# A helical minibinder against Arp2/3 complex subunit 3

The surface that the binder covered on actin-related protein 2/3 complex subunit 3 was a patch of leucine and phenylalanine side chains, rimmed by lysines and arginines and flanked by the target's N-terminal tail. The 72-residue minibinder laid its first two helices and a loop across it. All structures and binding outcomes described here were computed, not measured.

Target sequence: MPAYHSTLNDDGGNVVCGMSVLPLKTSVKGPAPRASGSDEDIIDEAIKFFRANVLFASYVIEGPADRVIIFLTLFISQILKRMEKAGNKQSGAKIMFDLSKEKFPLPGESGWPLGGHIPAPKGRDEEDKCRNYMKQLREECCNRMLDRLYAHSEAAPDKFWMGFSKRKFMNILVR

Starting binder: NEEEAIELLREIFELAKEYVENKEDEEYDIESIKEIIEFLEELLELGEKGVFISKEIEELIEEILKYLKENA

Computed backbone of the complex, before any changes:
């Protein structure tokens, strides 16, 4: 099946739960180093690739940055699902803020949707770093998706994006 | 899963027709049309790089692109 893969799979950097810990253009606190400048980061890639990867639905992981892509792809699906109730940008922002603060399962925990595609943490330190990295990714992704969904109108989320809210990815349908 | 991709593309086609029908209105959303075109062109680029896309999917993408480029 066709798929867009991360350009960062051979970056050689640190890994947590099999996921690359990549620089992020964000002020959200977390394990990722702060990046500056205009280069695309992994969240830019996930957003750019989302609709194509969901349309084809199947995905074969080619490296540790791809694991971040599939995590973010599933999270963007969750954002779109929750945004079905959104009206204007202010209401959408509240939905996304609440979602970004929800507890979420880690790899290996009950309710984790991606199975062994993202390895469970080995010990408390990796568990804590994984939780903080996923939280950092989720919060920044929400910030960017809010702007993307309301880029053409602040009255309602973008119809083209919302058309993907009910699609499975890797045979997983989010709530 | 090819059937689900085709269904989604047909839904995108209906959305594209909706945008084009508003062409003469002040609410005409050319930027959303450009975004759909860009998305579809990116899908075709995968096929050109040797990633197999079924003929039915490729033909539907090309049909949507032709419609948008001729009517938007």
């Amino acid at each position: 099946m066709p798929a867009y893969h991360s350009t960062l799979n051979d970056d050689g950097g640190n890994v947590v739960c099999g996921m690359s810990v990549l620089p992020l253009k964000t002020s959200v606190k977390g394990p990722a180093p702060r990046a500056s400048g205009s280069d695309e980061d992994i969240i830019d890639e996930a957003i750019k690739f989302f609709r194509a990867n969901v349309l084809f639905a199947s995905y074969v992981i080619e490296g540790p940055a791809d694991r971040v892509i599939i995590f973010l792809t599933l999270f963007i699906s969750q954002i779109l699902k929750r945004m079905e109730k959104a009206g204007n940008k202010q209401s959408g922002a509240k939905i996304m803020f609440d979602l970004s603060k929800e507890k979420f399962p880690l790899p290996g925990e009950s309710g984790w949707p991606l199975g062994g595609h993202i390895p469970a943490p080995k010990g408390r330190d990796e568990e804590d770093k994984c939780r903080n990295y996923m939280k950092q990714l989720r919060e920044e992704c929400c910030n960017r998706m809010l702007d993307r969904l309301y880029a053409h109108s602040e009255a309602a989320p973008d119809k083209f994006w919302m058309g993907f809210s009910k699609r499975k990815f890797m045979n997983i349908l989010v709530r | 899963n090819e059937e689900e991709a085709i269904e989604l593309l047909r839904e995108i086609f209906e959305l594209a027709k909706e945008y084009v029908e508003n062409k003469e209105d002040e609410e005409y959303d050319i930027e959303s049309i450009k975004e759909i075109i860009e998305f579809l062109e990116e899908l075709l680029e995968l096929g050109e790089k040797g990633v197999f896309i079924s003929k039915e999917i490729e033909e539907l993408i090309e049909e949507i692109l032709k419609y948008l480029k001729e009517n938007a």

Each step mutated the working design, meaning the best binder up to that point, and only steps that improved on it were carried forward.

## Helix 1 and the basic rim

The binder with Glu11 to Leu and Tyr19 to Arg was predicted to bind less avidly than the starting design. Arg19 formed a salt bridge with target Asp158, where the tyrosine had only grazed Lys159 and Phe160. However, Leu11 gave up a salt bridge to target Arg167, and binder Glu7 lost its own as Glu4 picked one up. Removing an acid from this basic rim may have cost more than the new pair returned.

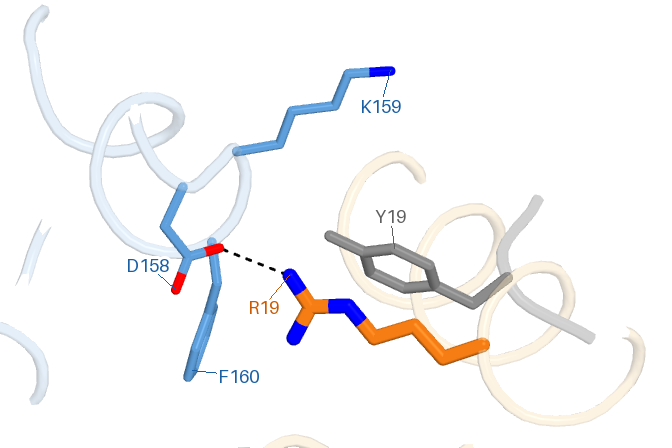
Binder Tyr19 to Arg, with the old side chain in gray, the new one in orange, and target Asp158, Lys159 and Phe160 in blue. In every panel, a dashed line is a polar contact in that particular model; only those that persist from model to model count as bonds in the text.

When the binder took on Leu8 to Lys and Ile53 to Val, the predicted result was a loss of binding. Lys8 still lay against target Leu55, Phe164 and Arg167 and added a hydrogen bond to the Gly163 backbone, but binder Glu7 and Glu11 lost their salt bridges to Arg167. A positive charge probably sat poorly beside that arginine. The shorter Val53 also fell away from target Phe56.

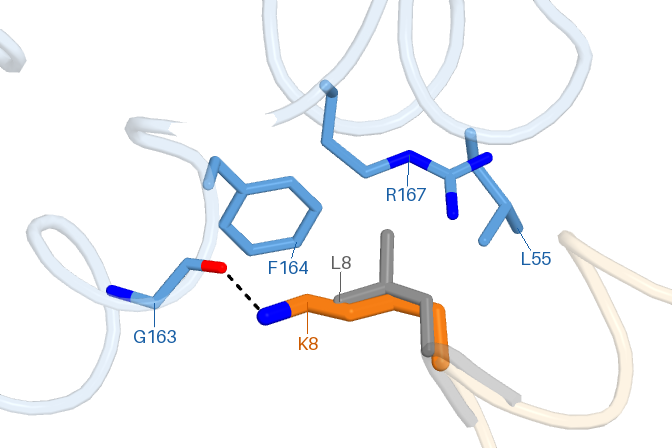
Binder Leu8 to Lys, with target Leu55, Gly163, Phe164 and Arg167.

Together, Glu7 to Leu, Leu15 to Met and Glu31 to Ala sharply decreased the modelled affinity. Met15 retained the leucine's contacts with target Lys159 and Phe160, and Ala31 still touched target His152. The clearest losses were polar: the salt bridges from binder positions 7 and 18 to target Arg167 and Lys159, and the hydrogen bond from binder Ser32 to His152. No single mutation could be assigned the blame.

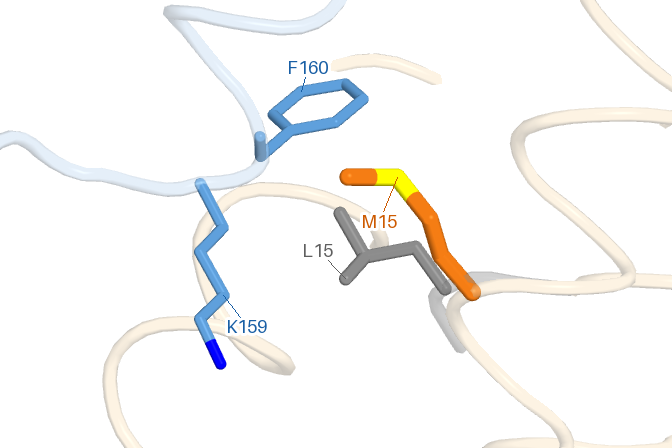
Binder Leu15 to Met beside target Lys159 and Phe160.

Next came Leu8 to Gln and Asp29 to Ala. This binder was predicted to bind more strongly and became the working design. Gln8 preserved the contacts with target Leu55, Phe164 and Arg167 while hydrogen bonding to both Arg167 and the Gly163 backbone. An amide can accept as well as donate, which may explain why it suited this site better than lysine. Ala29 shed only a faint contact with target His152, though its contribution was not isolated.

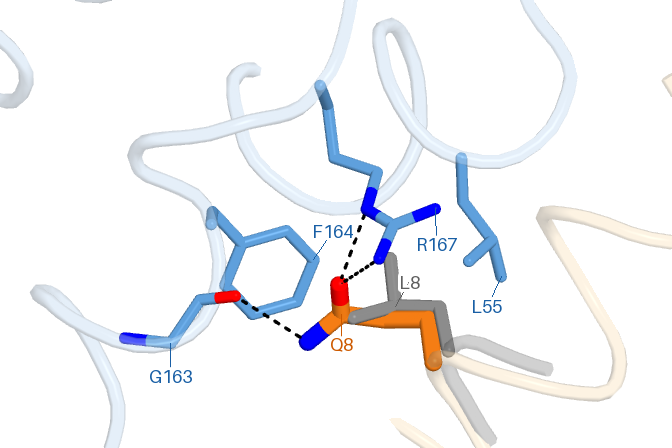
Binder Leu8 to Gln among target Leu55, Gly163, Phe164 and Arg167.

The prediction for Leu15 to Ser with Tyr19 to Asn placed the pair far below the working design. Neither new side chain held any lasting contact with the target, and binder Gln8 lost its bond to target Gly163. Since Tyr19 had been marginal, the likelier cause was removing the leucine that covered target Phe160 and Lys159.

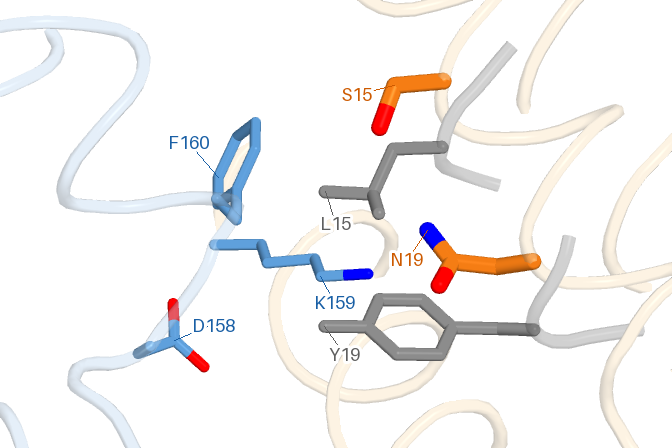
Binder Leu15 to Ser and Tyr19 to Asn, with target Asp158, Lys159 and Phe160.

## Helix 2 and the hydrophobic patch

After Ser32 to Trp, Glu35 to Gln and Leu43 to Ser, modelled binding moved steeply downward. The binder could not be placed reliably, so there were no new contacts to interpret. Previously, Glu35 had paired with target Arg51, Leu43 had covered target Ala52, Leu55 and Phe56, and Ser32 had skimmed target His152. Lost charge, lost hydrophobic surface and added bulk were all plausible causes.

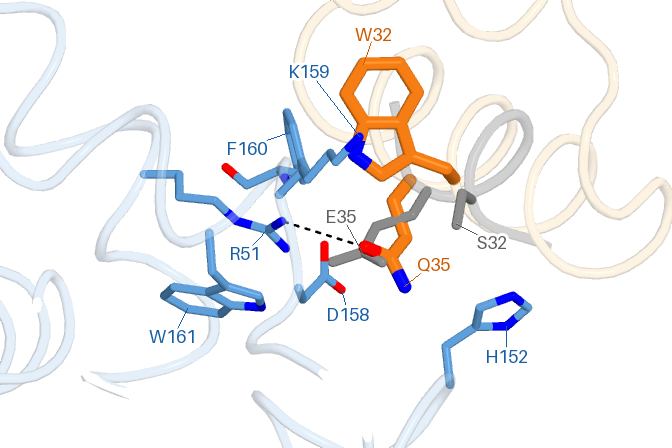
Binder Glu35 to Gln and Ser32 to Trp, with target residues including Arg51, His152 and Phe160.

The binder with Tyr19 to Met and Glu42 to Ser was expected to bind about as avidly as the working design. Met19 let go of the tyrosine's glancing contacts, and Ser42 maintained the backbone hydrogen bond with target Tyr4. Apparently neither original side chain had contributed much.

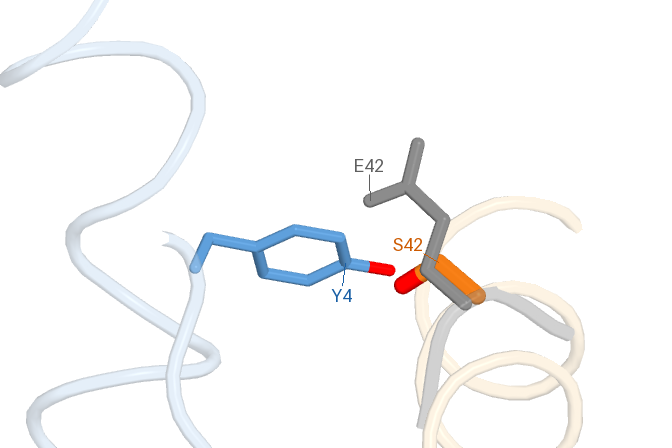
Binder Glu42 to Ser next to target Tyr4.

With Glu31 to Gln and Leu43 to Phe, the computed result was essentially no change in binding. Gln31 rested on target His152 as the glutamate had. Phe43 stayed on target Ala52 and Leu55 but lost Phe56, while binder Glu11 gained a salt bridge to target Lys166. Position 43 seemed to accommodate a larger hydrophobic group without obvious benefit.

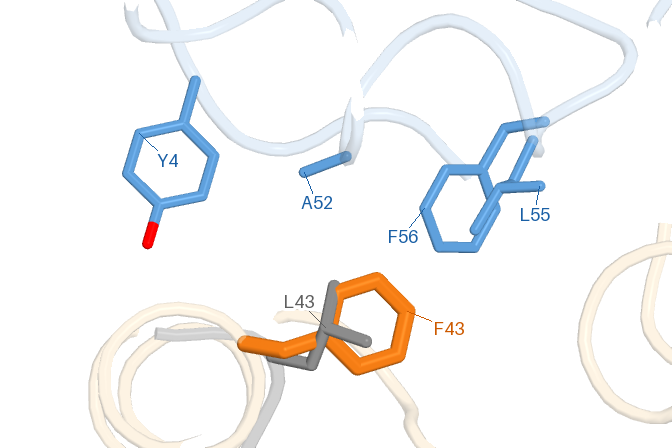
Binder Leu43 to Phe, with target Tyr4, Ala52, Leu55 and Phe56.

The combination of Tyr19 to Phe and Phe39 to Leu decreased the predicted affinity. Phe19 remained peripheral, just brushing target Lys159. Phe39 had spanned target Arg51, Ala52, Phe160 and Phe164, and leucine reached all but Phe164. The aromatic ring was probably the better size to bridge the target helices here.

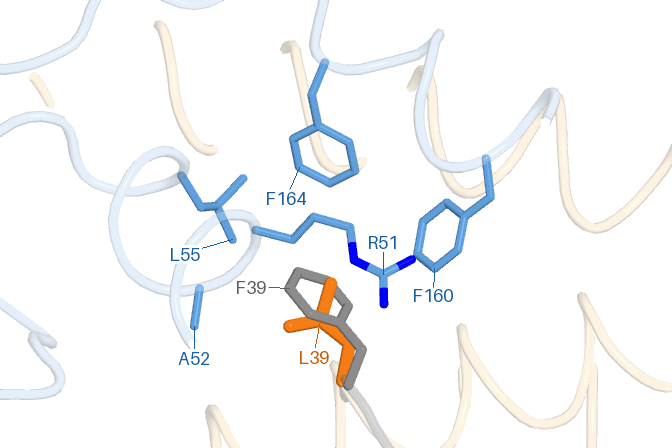
Binder Phe39 to Leu, facing target Arg51, Ala52, Leu55, Phe160 and Phe164.

The following step introduced Ser32 to Glu and Glu42 to Gln. This binder was computed to bind more strongly, and both mutations were kept. Gln42 retained the backbone hydrogen bond with target Tyr4, settled against Tyr4 and Ala52, and bonded to the target's Lys48 backbone, plausibly through an amide donor that glutamate lacks. Binder Glu45 also engaged Tyr4. Glu32 turned a faint touch on target His152 into packing and a hydrogen bond, despite the nearby negative charge of target Asp158. Either site could have supplied the gain.

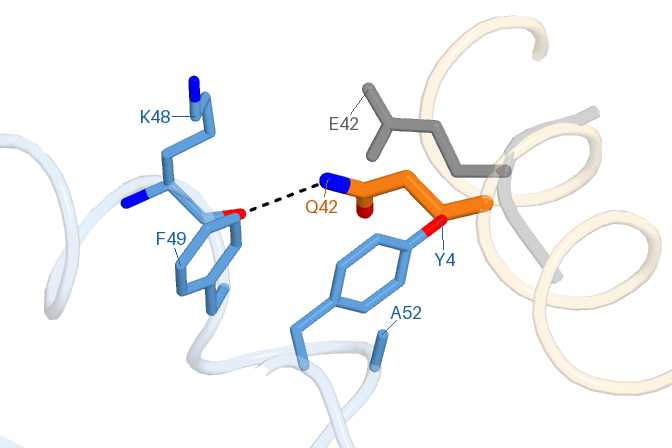
Binder Glu42 to Gln, with target Tyr4, Lys48, Phe49 and Ala52.

## The inner face of helix 1 and the target's tail

Modelling Gln8 to Ile with Glu45 to Asp placed the variant below the working design. Ile8 lay against target Leu55, Phe164 and Arg167 but could not make the glutamine's hydrogen bonds. Asp45 still bonded to target Tyr4 but no longer packed against it. The result fitted a preference for an amide at position 8, although the shortened acid may have shared the cost.

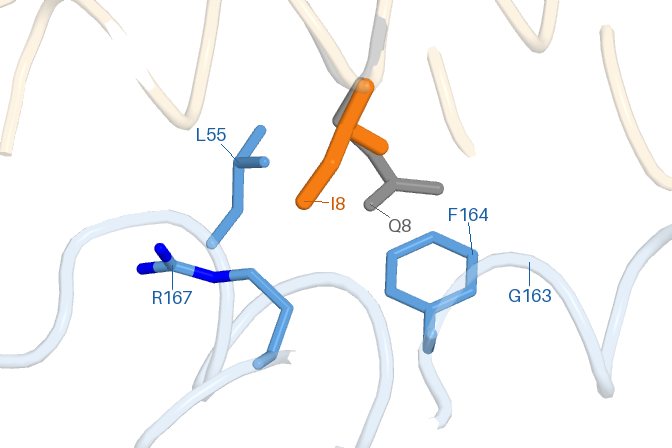
Binder Gln8 to Ile, with target Leu55, Gly163, Phe164 and Arg167.

In the model, Leu15 to Gln and Glu45 to Lys moved binding far downward. Gln15 still touched target Phe160 and bonded to the Lys159 backbone, but its packing on Lys159 disappeared, as did binder Glu18's salt bridge to that lysine. Lys45 kept only a trace of the contact with target Tyr4. The new hydrogen bond apparently could not offset the losses at both sites.

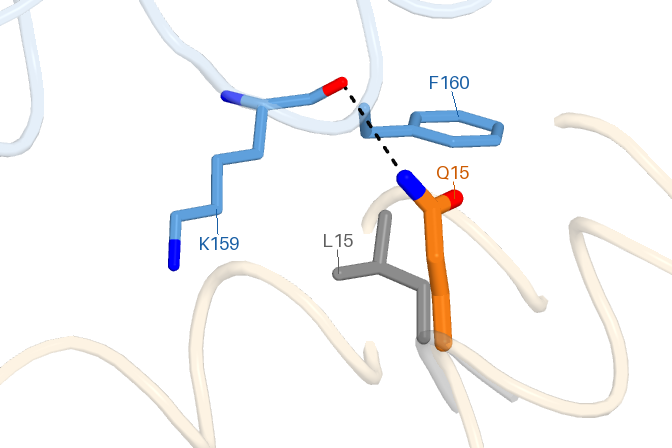
Binder Leu15 to Gln beside target Lys159 and Phe160.

The binder with Gln8 to Lys, Leu40 to Ser and Glu58 to Val was predicted to bind less avidly than the working design. Lys8 kept the packing and the bond to target Gly163 but lacked the bond to Arg167, again suggesting that a donor alone was insufficient. Positions 40 and 58 had no stable target contact before or after, though serine at 40 could have loosened the binder's own core.

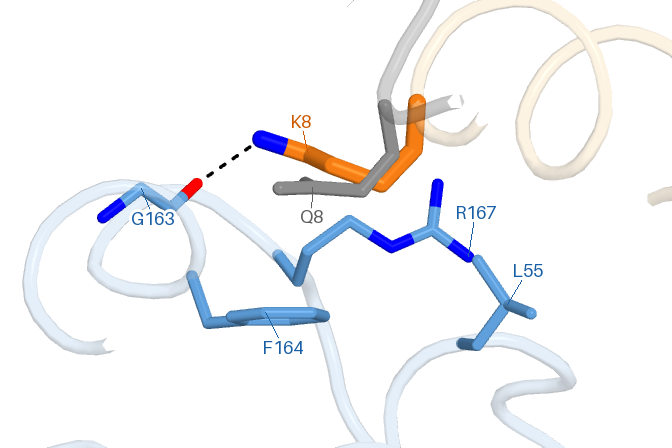
Binder Gln8 to Lys among target Leu55, Gly163, Phe164 and Arg167.

## The flanks of the helices and the binder's loop

When the binder took on Tyr28 to Trp and Phe52 to Pro, the predicted result was no real change in binding. Trp28 leaned on target His152 as the tyrosine had, so either ring seemed adequate. Loop position 52 stayed clear of the target in both forms.

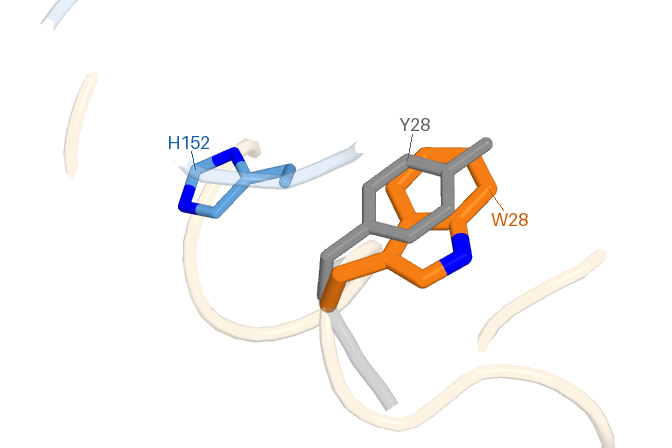
Binder Tyr28 to Trp next to target His152.

Glu2 to Asp, Ala5 to Ile and Ile12 to Thr together increased the computed affinity, and all three entered the working design. Position 2 remained out of contact, while Ile5 lightly touched target Phe56 as well as Leu55. Thr12 held on to target Phe160 but lost Phe164. Elsewhere, binder Glu11 gained a salt bridge to target Lys166, and binder Ile53 left Phe56. These mixed changes did not clearly explain the improvement.

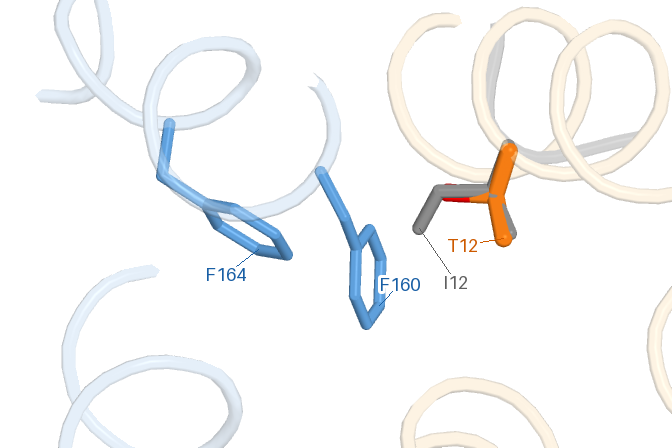
Binder Ile12 to Thr, with target Phe160 and Phe164.

The prediction for Val51 to Ala and Ile53 to Met put them about level with the working design. Ala51 stayed against target Pro2 but no longer reached Phe56, and position 53 had no persistent contact either way. The loop's hold on Phe56 therefore appeared to matter little.

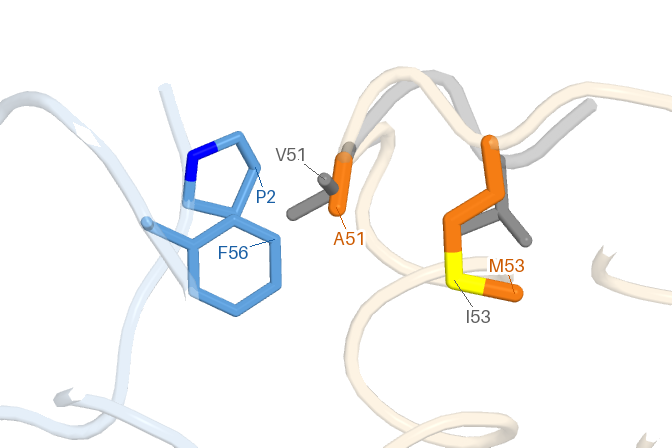
Binder Val51 to Ala and Ile53 to Met, with target Pro2 and Phe56.

After Phe13 to Tyr and Glu14 to Ala, modelled binding moved neither up nor down to any notable degree. Both positions lay on helix 1, but neither engaged the target before or after mutation, which probably accounted for the tolerance.

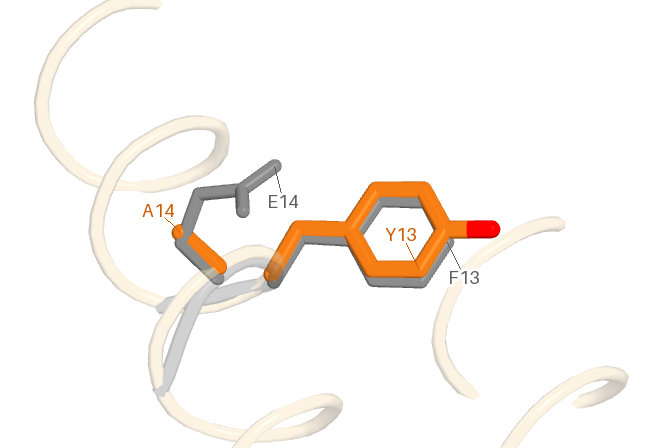
Binder Phe13 to Tyr and Glu14 to Ala, with no target residue near enough to be drawn.

## The whole interface

The best design overall carried Leu8 to Gln and Asp29 to Ala, then Ser32 to Glu and Glu42 to Gln, and finally Glu2 to Asp, Ala5 to Ile and Ile12 to Thr. It was predicted to bind far better than the starting binder, and its interface was modelled with confidence.

Final binder: NDEEIIEQLRETFELAKEYVENKEDEEYAIEEIKEIIEFLEQLLELGEKGVFISKEIEELIEEILKYLKENA

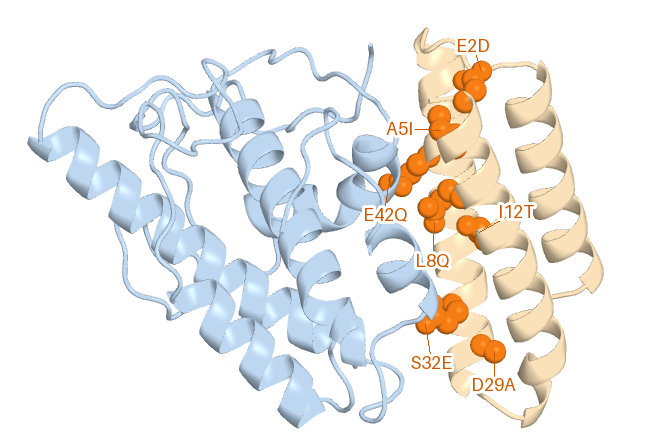
The final complex, with the target in pale blue, the binder in pale orange and the side chains that differ from the start as orange spheres.

The predictions favored a hydrophobic centre over target Leu55, Phe56, Phe160 and Phe164, with the binder supplying leucine at 15, an aromatic ring at 39 and a large nonpolar residue at 43, supported by Ile36 and Leu46. At its borders they favored glutamines at binder positions 8 and 42, which both packed against the target and hydrogen bonded to its backbone. Around these, the best design used glutamates: binder positions 7, 11, 18 and 35 met target Arg167, Lys166, Lys159 and Arg51, while 32 and 45 bonded to target His152 and Tyr4.

Because mutations always came in groups, these preferences remained inferences. The predictions argued against lysine or a purely nonpolar residue at binder position 8, replacing Leu15 even with methionine, shrinking Phe39 or Leu43, and stripping the acids that paired with the basic rim. Binder positions 13, 14, 28 and 51 to 53 appeared to leave more freedom.